A binder to this site must pair with an exposed strand, cover the partly nonpolar surface around it, and accommodate charges of both signs at its rim. The site belongs to a DUF4189 domain-containing protein from Pseudoxanthomonas sacheonensis. All structures and outcomes here come from computation rather than measurement, so real binding may differ.

Target sequence: MKRKLIGAATLLMLSGMAWAQMTPQQQANLPISDPNSPQYNTVYLPSLENAAPPQERWADRWGAIATDADNAKLGAVVDMTSEKKAKRAALEACKKNGGANCRVDISYYNQCAVLVTGDSMYSTARGATVEEAEKLGFSKCRNADVNCRVYYSDCSLPVRLD

Starting minibinder: DVLDLFDENEAGIPLTSNFKKKMKKVMKRMTPEQLEEFEDIVEEAPGGDREALLQRISEMEGLTEEEKEILKQFLRIFFEMIDVMRNQ

Modelled complex:
């Protein structure tokens, strides 16, 4: 009986794990898909527009949110130089705030994130702006819960290197 | 335990402490037969008929209406977890 239920949950969790294997930073290292790449404008724009401005280089900035739901503790960071640093710092912040069983709920780069809470669950979401992230977070919360409200929001935006 | 589904939840939809307590209280009072029926409902949730699964909880014998609402709320949150994971 217990193995039957565990099996269903395992399949759902594995789907999420497969998505997480390709981080936003790994996607951003592809020259064509990186909007901060000098080549991005030359590939996606007509040739007459390839007289590009001076080369602009941008560095990714990462954020993460970690929580201990049982103790209602949160740790969050922004402006970290890598996903690994952001996740570690968020967990450390959650533990320093009194979390006993902290885990990373979301990591993100070059965008904004929120945590929306209801009476029975809470959710995280990402977006290009806080407003977009809040809309998505509220949608998740209101689809399943009541009394939804923003608990945390922030942004981790790229920084110009030159 | 059905609550363990949310411990490894990469959809980012954890349960609150208060709701976990309510679920533990209900499940502690359930018979092995009631637990098995609920676990079967949860197992069927991916790809299942959501209204029919919620109705199956409503039709469970030996539970109070409050207990049924707690179990249905758990299932609604689980449906949202499924939807989020499919959209990733």

At the outset, binder residues 12 to 16 run alongside target residues 120 to 124, joined by backbone hydrogen bonds, with a binder helix on either side. Each round makes substitutions in the incumbent, the best binder so far, and is judged against it.

Q: What do Ala11Ser, Asp40Asn and Gln88Glu do in the first round?

A: The design ranks about the same, so the starting binder stays. Glu88, at the binder's tip, gains a salt bridge to target Lys140, while Ser11 loses alanine's faint contact with that lysine. Position 40 is off the interface. A solvent-exposed ion pair may be worth little.

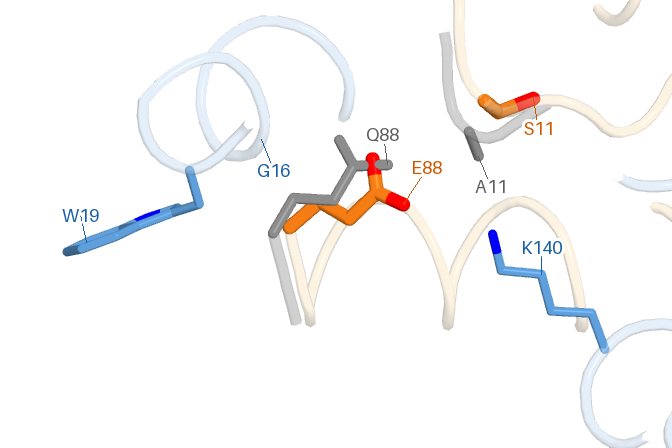
Gln88Glu and Ala11Ser with target Gly16, Trp19 and Lys140; old side chains are gray, new ones orange and target residues blue. Here and below, any dashes link polar atoms that lie close in one sampled model; the text counts only contacts that most of the models share.

Q: What about Asp1Ser, Glu8Asp and Glu10Gln?

A: This variant ranks better and becomes the incumbent. Loop positions 1 and 10 make no stable target contact before or after, and position 8 still only grazes target Arg103. The pose shifts and the binder sheds negative charge, but the contacts do not explain the gain.

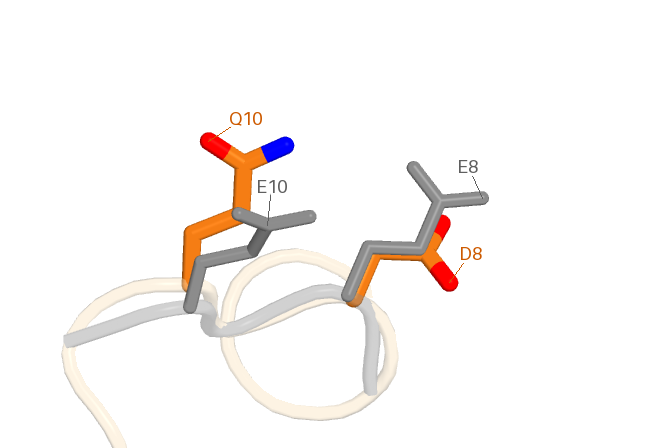
Glu10Gln and Glu8Asp, with the old binder laid onto the new pose and no target residue near enough to draw.

Q: How do Ile13Arg, Arg76Val and Asn87Leu fare?

A: Predicted affinity falls sharply. On the binder's strand, Arg13 rests against target Met121 as isoleucine did, but brings a positive charge close to target Lys140. Binder Glu80 and Val84 both lose their packing on that lysine. Val76 settles against target Ala144, and Leu87 stays clear of the target. Charge repulsion is a plausible cause, though it is not tested alone.

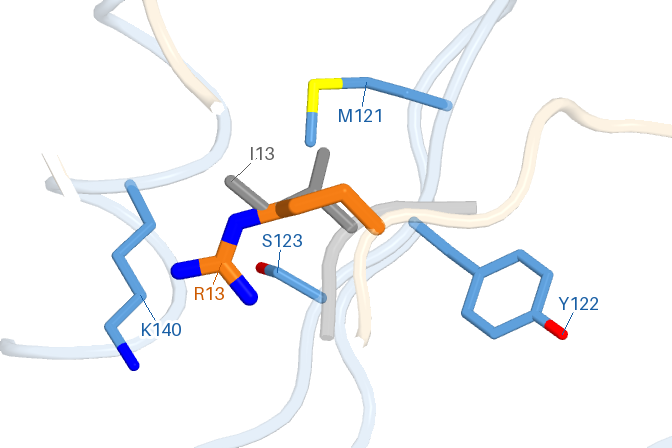
Ile13Arg with target Met121, Tyr122, Ser123 and Lys140.

Q: What happens with Leu15Val alone?

A: It is expected to hurt. Both side chains only brush target Ala69, Ser120, Met121 and Tyr122, so the contacts offer no explanation. Since the pose moves, leucine's shape may help seat the binder's strand.

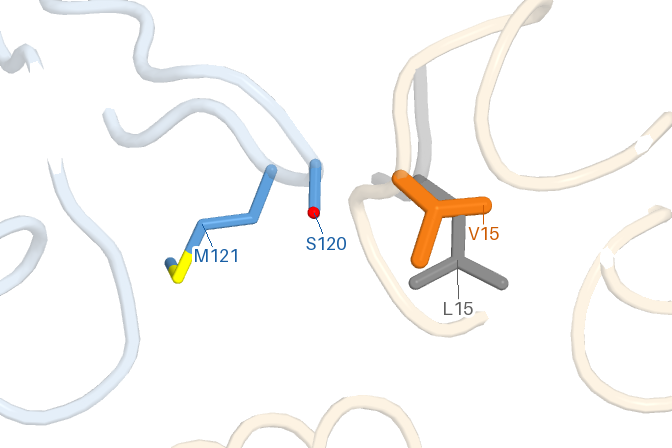
Leu15Val beside target Ser120 and Met121.

Q: What follows from Asp7Glu, Lys20Arg and Glu80Asp?

A: The result is a poorer predicted binder, although each charge is preserved. Arg20 keeps the salt bridge to target Asp70 and adds packing on Ala69, but Glu7 loses the backbone hydrogen bond to target Arg103. The shorter Asp80 still meets target Asn143 and Ala144 but no longer lies against Lys140. Binder Ile13, Ser17 and Val84 also lose packing, and new hydrogen bonds to target Asn101 apparently cannot compensate.

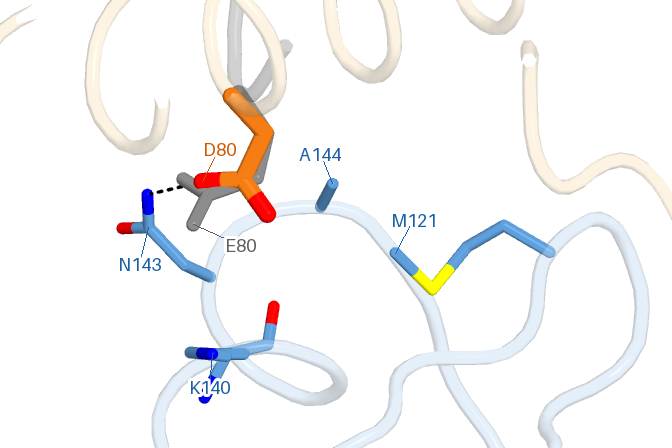
Glu80Asp with target Met121, Lys140, Asn143 and Ala144.

Q: What is the effect of Val84Ala?

A: It is predicted to weaken binding. Valine, on the binder's last helix, packs against target Lys140, and alanine falls short, although binder Arg76 gains contact with target Ala144. Lysine has a long hydrocarbon stem, and covering it probably contributes here.

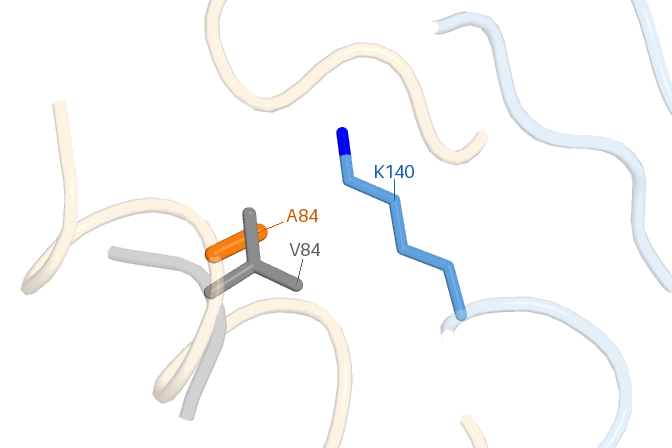
Val84Ala beside target Lys140.

Q: How does the combination of Asp7Ser, Leu15Val and Gln88Glu do?

A: It ranks worse. Glu88 again pairs with target Lys140, but Ser7 loses the backbone hydrogen bond to target Arg103, and binder Ile13 slips off target Met121. Val15 touches as lightly as leucine did. It already lowers the ranking alone, so the serine's share is unclear.

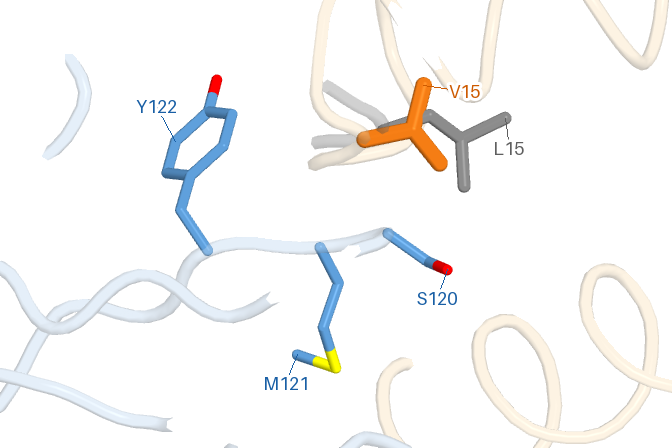
Leu15Val with target Ser120, Met121 and Tyr122.

Q: And Ser17Asp, Phe19Met and Gln73Glu?

A: They are expected to hurt badly, and no reliable bound arrangement emerges. In the incumbent, Ser17 hydrogen-bonds to the backbone of target Asp70, Phe19 and Gln73 lean on target Ser120, and Gln73 bonds to the backbone of target Ala144. Aspartate beside Asp70 could be repelled, and glutamate cannot donate a hydrogen bond as glutamine does. Either might contribute, as might losing the ring.

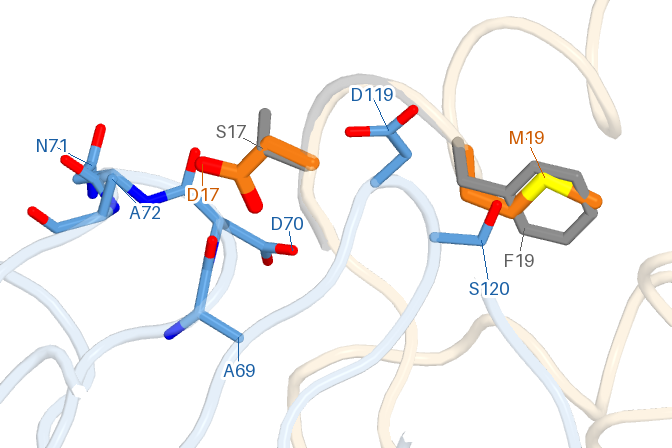
Ser17Asp and Phe19Met laid onto the earlier pose, with target Ala69, Asp70, Asn71, Ala72, Asp119 and Ser120.

Q: What does Leu15Met change?

A: Predicted affinity falls. Methionine makes the same glancing contacts as leucine, but binder Asp7 loses its hydrogen bond to target Arg103 and binder Ile13 leaves target Met121. With both a shorter and a more flexible replacement ranking worse, leucine may matter indirectly, by positioning its neighbors.

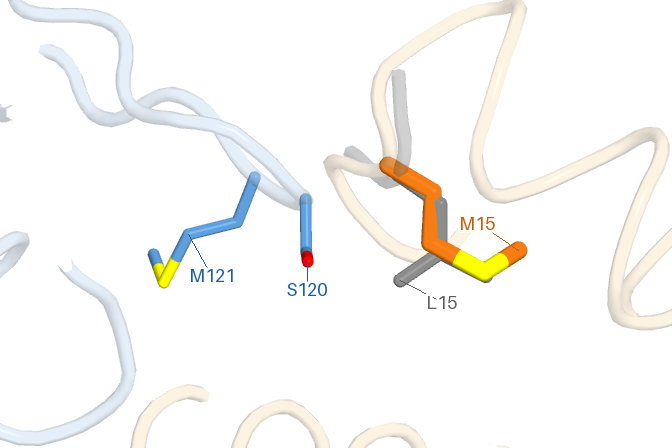
Leu15Met beside target Ser120 and Met121.

Q: What comes of Pro14Tyr, Leu15Phe and Ile77Arg?

A: The variant ranks far worse, and its placement on the target is too uncertain to read contacts from. Previously, Pro14 lay against target Tyr122, next to the lightly touching Leu15, and Ile77 covered target Ser120 and Met121. Crowding or a buried arginine charge could be responsible, but no single substitution can be blamed.

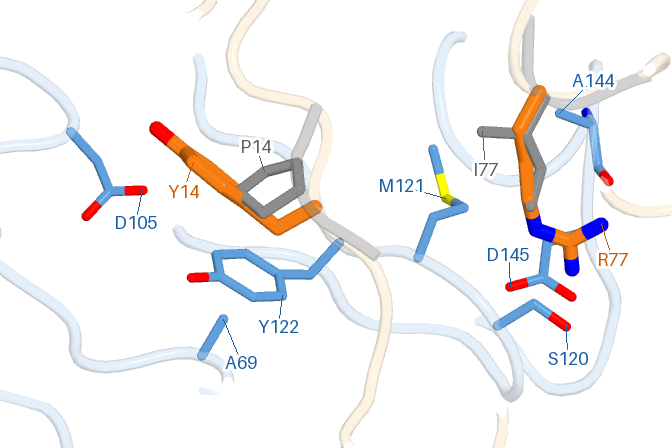
Pro14Tyr and Ile77Arg laid onto the earlier pose, with target Ala69, Asp105, Ser120, Met121, Tyr122, Ala144 and Asp145.

Q: How about Asn87Glu?

A: Predicted affinity is essentially unchanged, and the incumbent stays. Neither residue, at the end of the binder's last helix, makes lasting contact with the target, so the added charge probably sits in solvent.

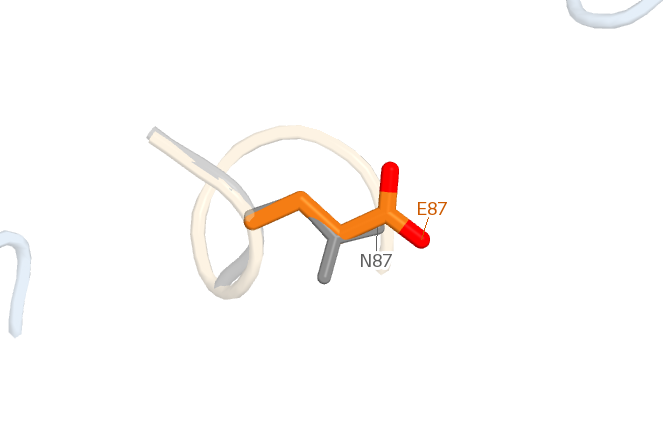
Asn87Glu, with the old binder laid onto the new pose and no target residue near enough to draw.

Q: What does Phe19Tyr do?

A: It ranks about level and is not adopted. Either ring packs from the binder's helix onto target Ser120, and the added hydroxyl finds no hydrogen-bond partner on the target.

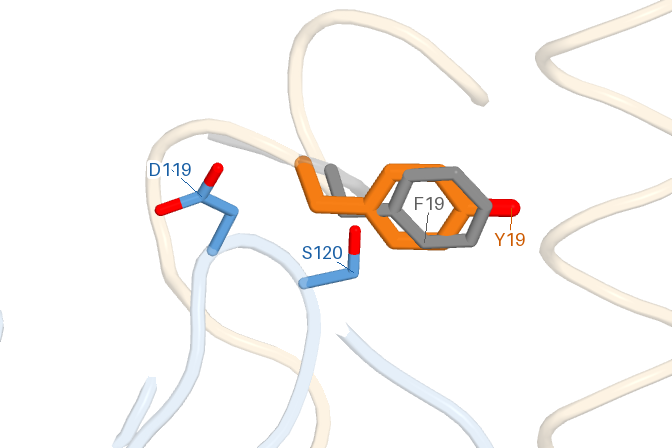
Phe19Tyr beside target Asp119 and Ser120.

Q: Where do Ile77Asn, Glu80Ala and Asp83Glu lead?

A: They give a much poorer predicted binder. Asn77 still touches target Met121 but trades packing on Ser120 for a hydrogen bond. Ala80 gives up glutamate's contacts with target Lys140 and Asn143 and scarcely reaches Ala144, while position 83 stays off the interface. Binder Val84 and Asp7 lose their contacts too. Together, the substitutions probably strip too much packing from this helix.

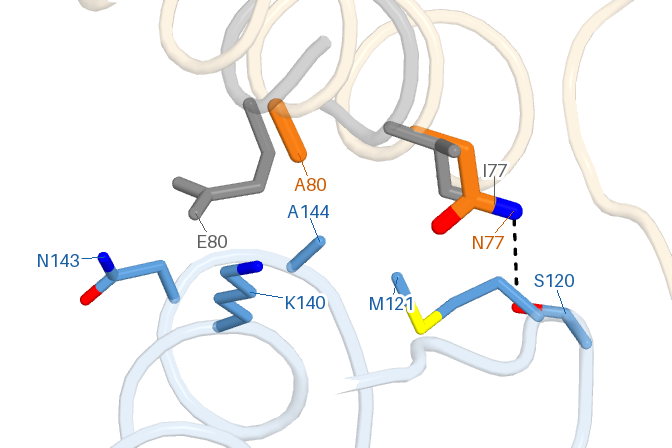
Ile77Asn and Glu80Ala with target Ser120, Met121, Lys140, Asn143 and Ala144.

Q: What happens with Pro14Phe alone?

A: It is predicted to strengthen binding greatly, and the variant becomes the incumbent. Phenylalanine keeps proline's backbone hydrogen bond and packing with target Tyr122, and also reaches target Asp105. As the pose shifts, binder Asp7 forms a salt bridge with target Arg103, binder Ala11's backbone bonds to target Lys140, and binder Gly12 regains its backbone pairing with target Thr124. The ring likely covers more surface, and phenylalanine suits a strand better than proline. The earlier loss with Pro14Tyr may therefore stem from its companion substitutions or its hydroxyl.

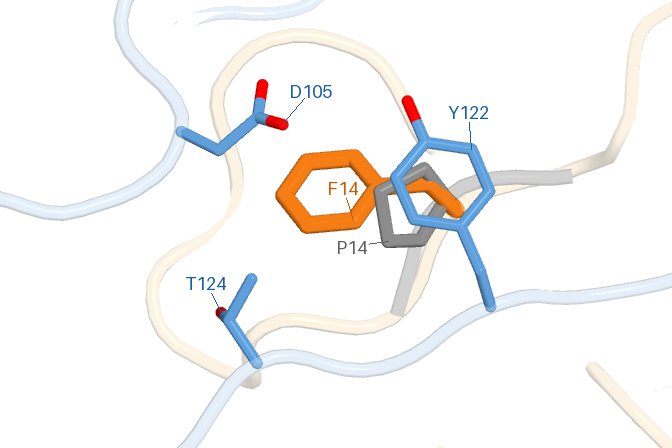
Pro14Phe with target Asp105, Tyr122 and Thr124, with the old binder laid onto the new pose.

Q: What is the effect of Lys20Met?

A: The ranking holds roughly steady, and lysine is kept. Methionine gives up the salt bridge to target Asp70 and only skims it and Ala69. However, binder Lys24 takes over the ion pair and binder Ser17 bonds to the backbone of target Ala69, which may offset the loss.

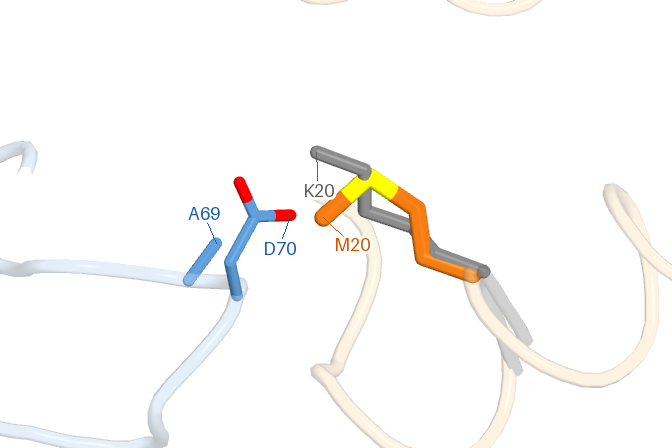
Lys20Met beside target Ala69 and Asp70.

The best design overall carries Asp1Ser, Glu8Asp, Glu10Gln and Pro14Phe. It ranks far better than the start, with a confidently predicted interface.

Final sequence: SVLDLFDDNQAGIFLTSNFKKKMKKVMKRMTPEQLEEFEDIVEEAPGGDREALLQRISEMEGLTEEEKEILKQFLRIFFEMIDVMRNQ

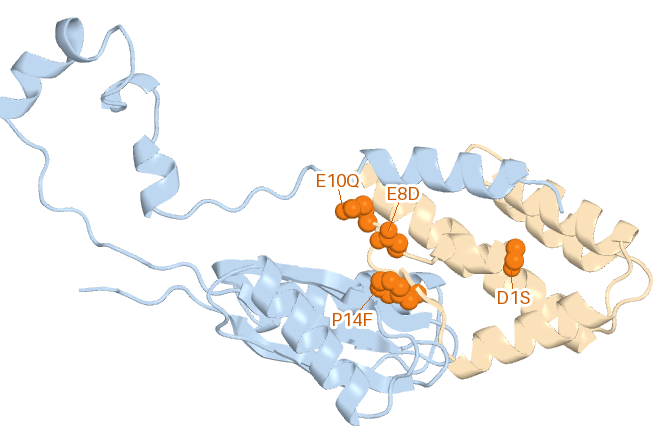
The final complex, with the target pale blue, the binder pale orange and side chains that differ from the start as orange spheres.

The predictions favor a binder whose Gly12, Phe14 and Thr16 pair backbones with target Thr124, Tyr122 and Ser120. The clearest gain is phenylalanine at 14, over target Tyr122 and Asp105. Leucine is preferred at 15, and valine at 84 against target Lys140. Evidence from combined substitutions also supports nonpolar Ile13 and Ile77 on target Met121, the reach of Glu80 toward target Lys140 and Asn143, and Asp7 near target Arg103. Position 19 accepts phenylalanine or tyrosine, and the charge facing target Asp70 can apparently come from binder position 20 or 24.

The predictions argue against trimming the helix side chains that cover target Lys140 and, less certainly, against positive charge at binder positions 13 and 77 or negative charge at 17 and 73. Extra acids at the binder's tip bring no evident benefit.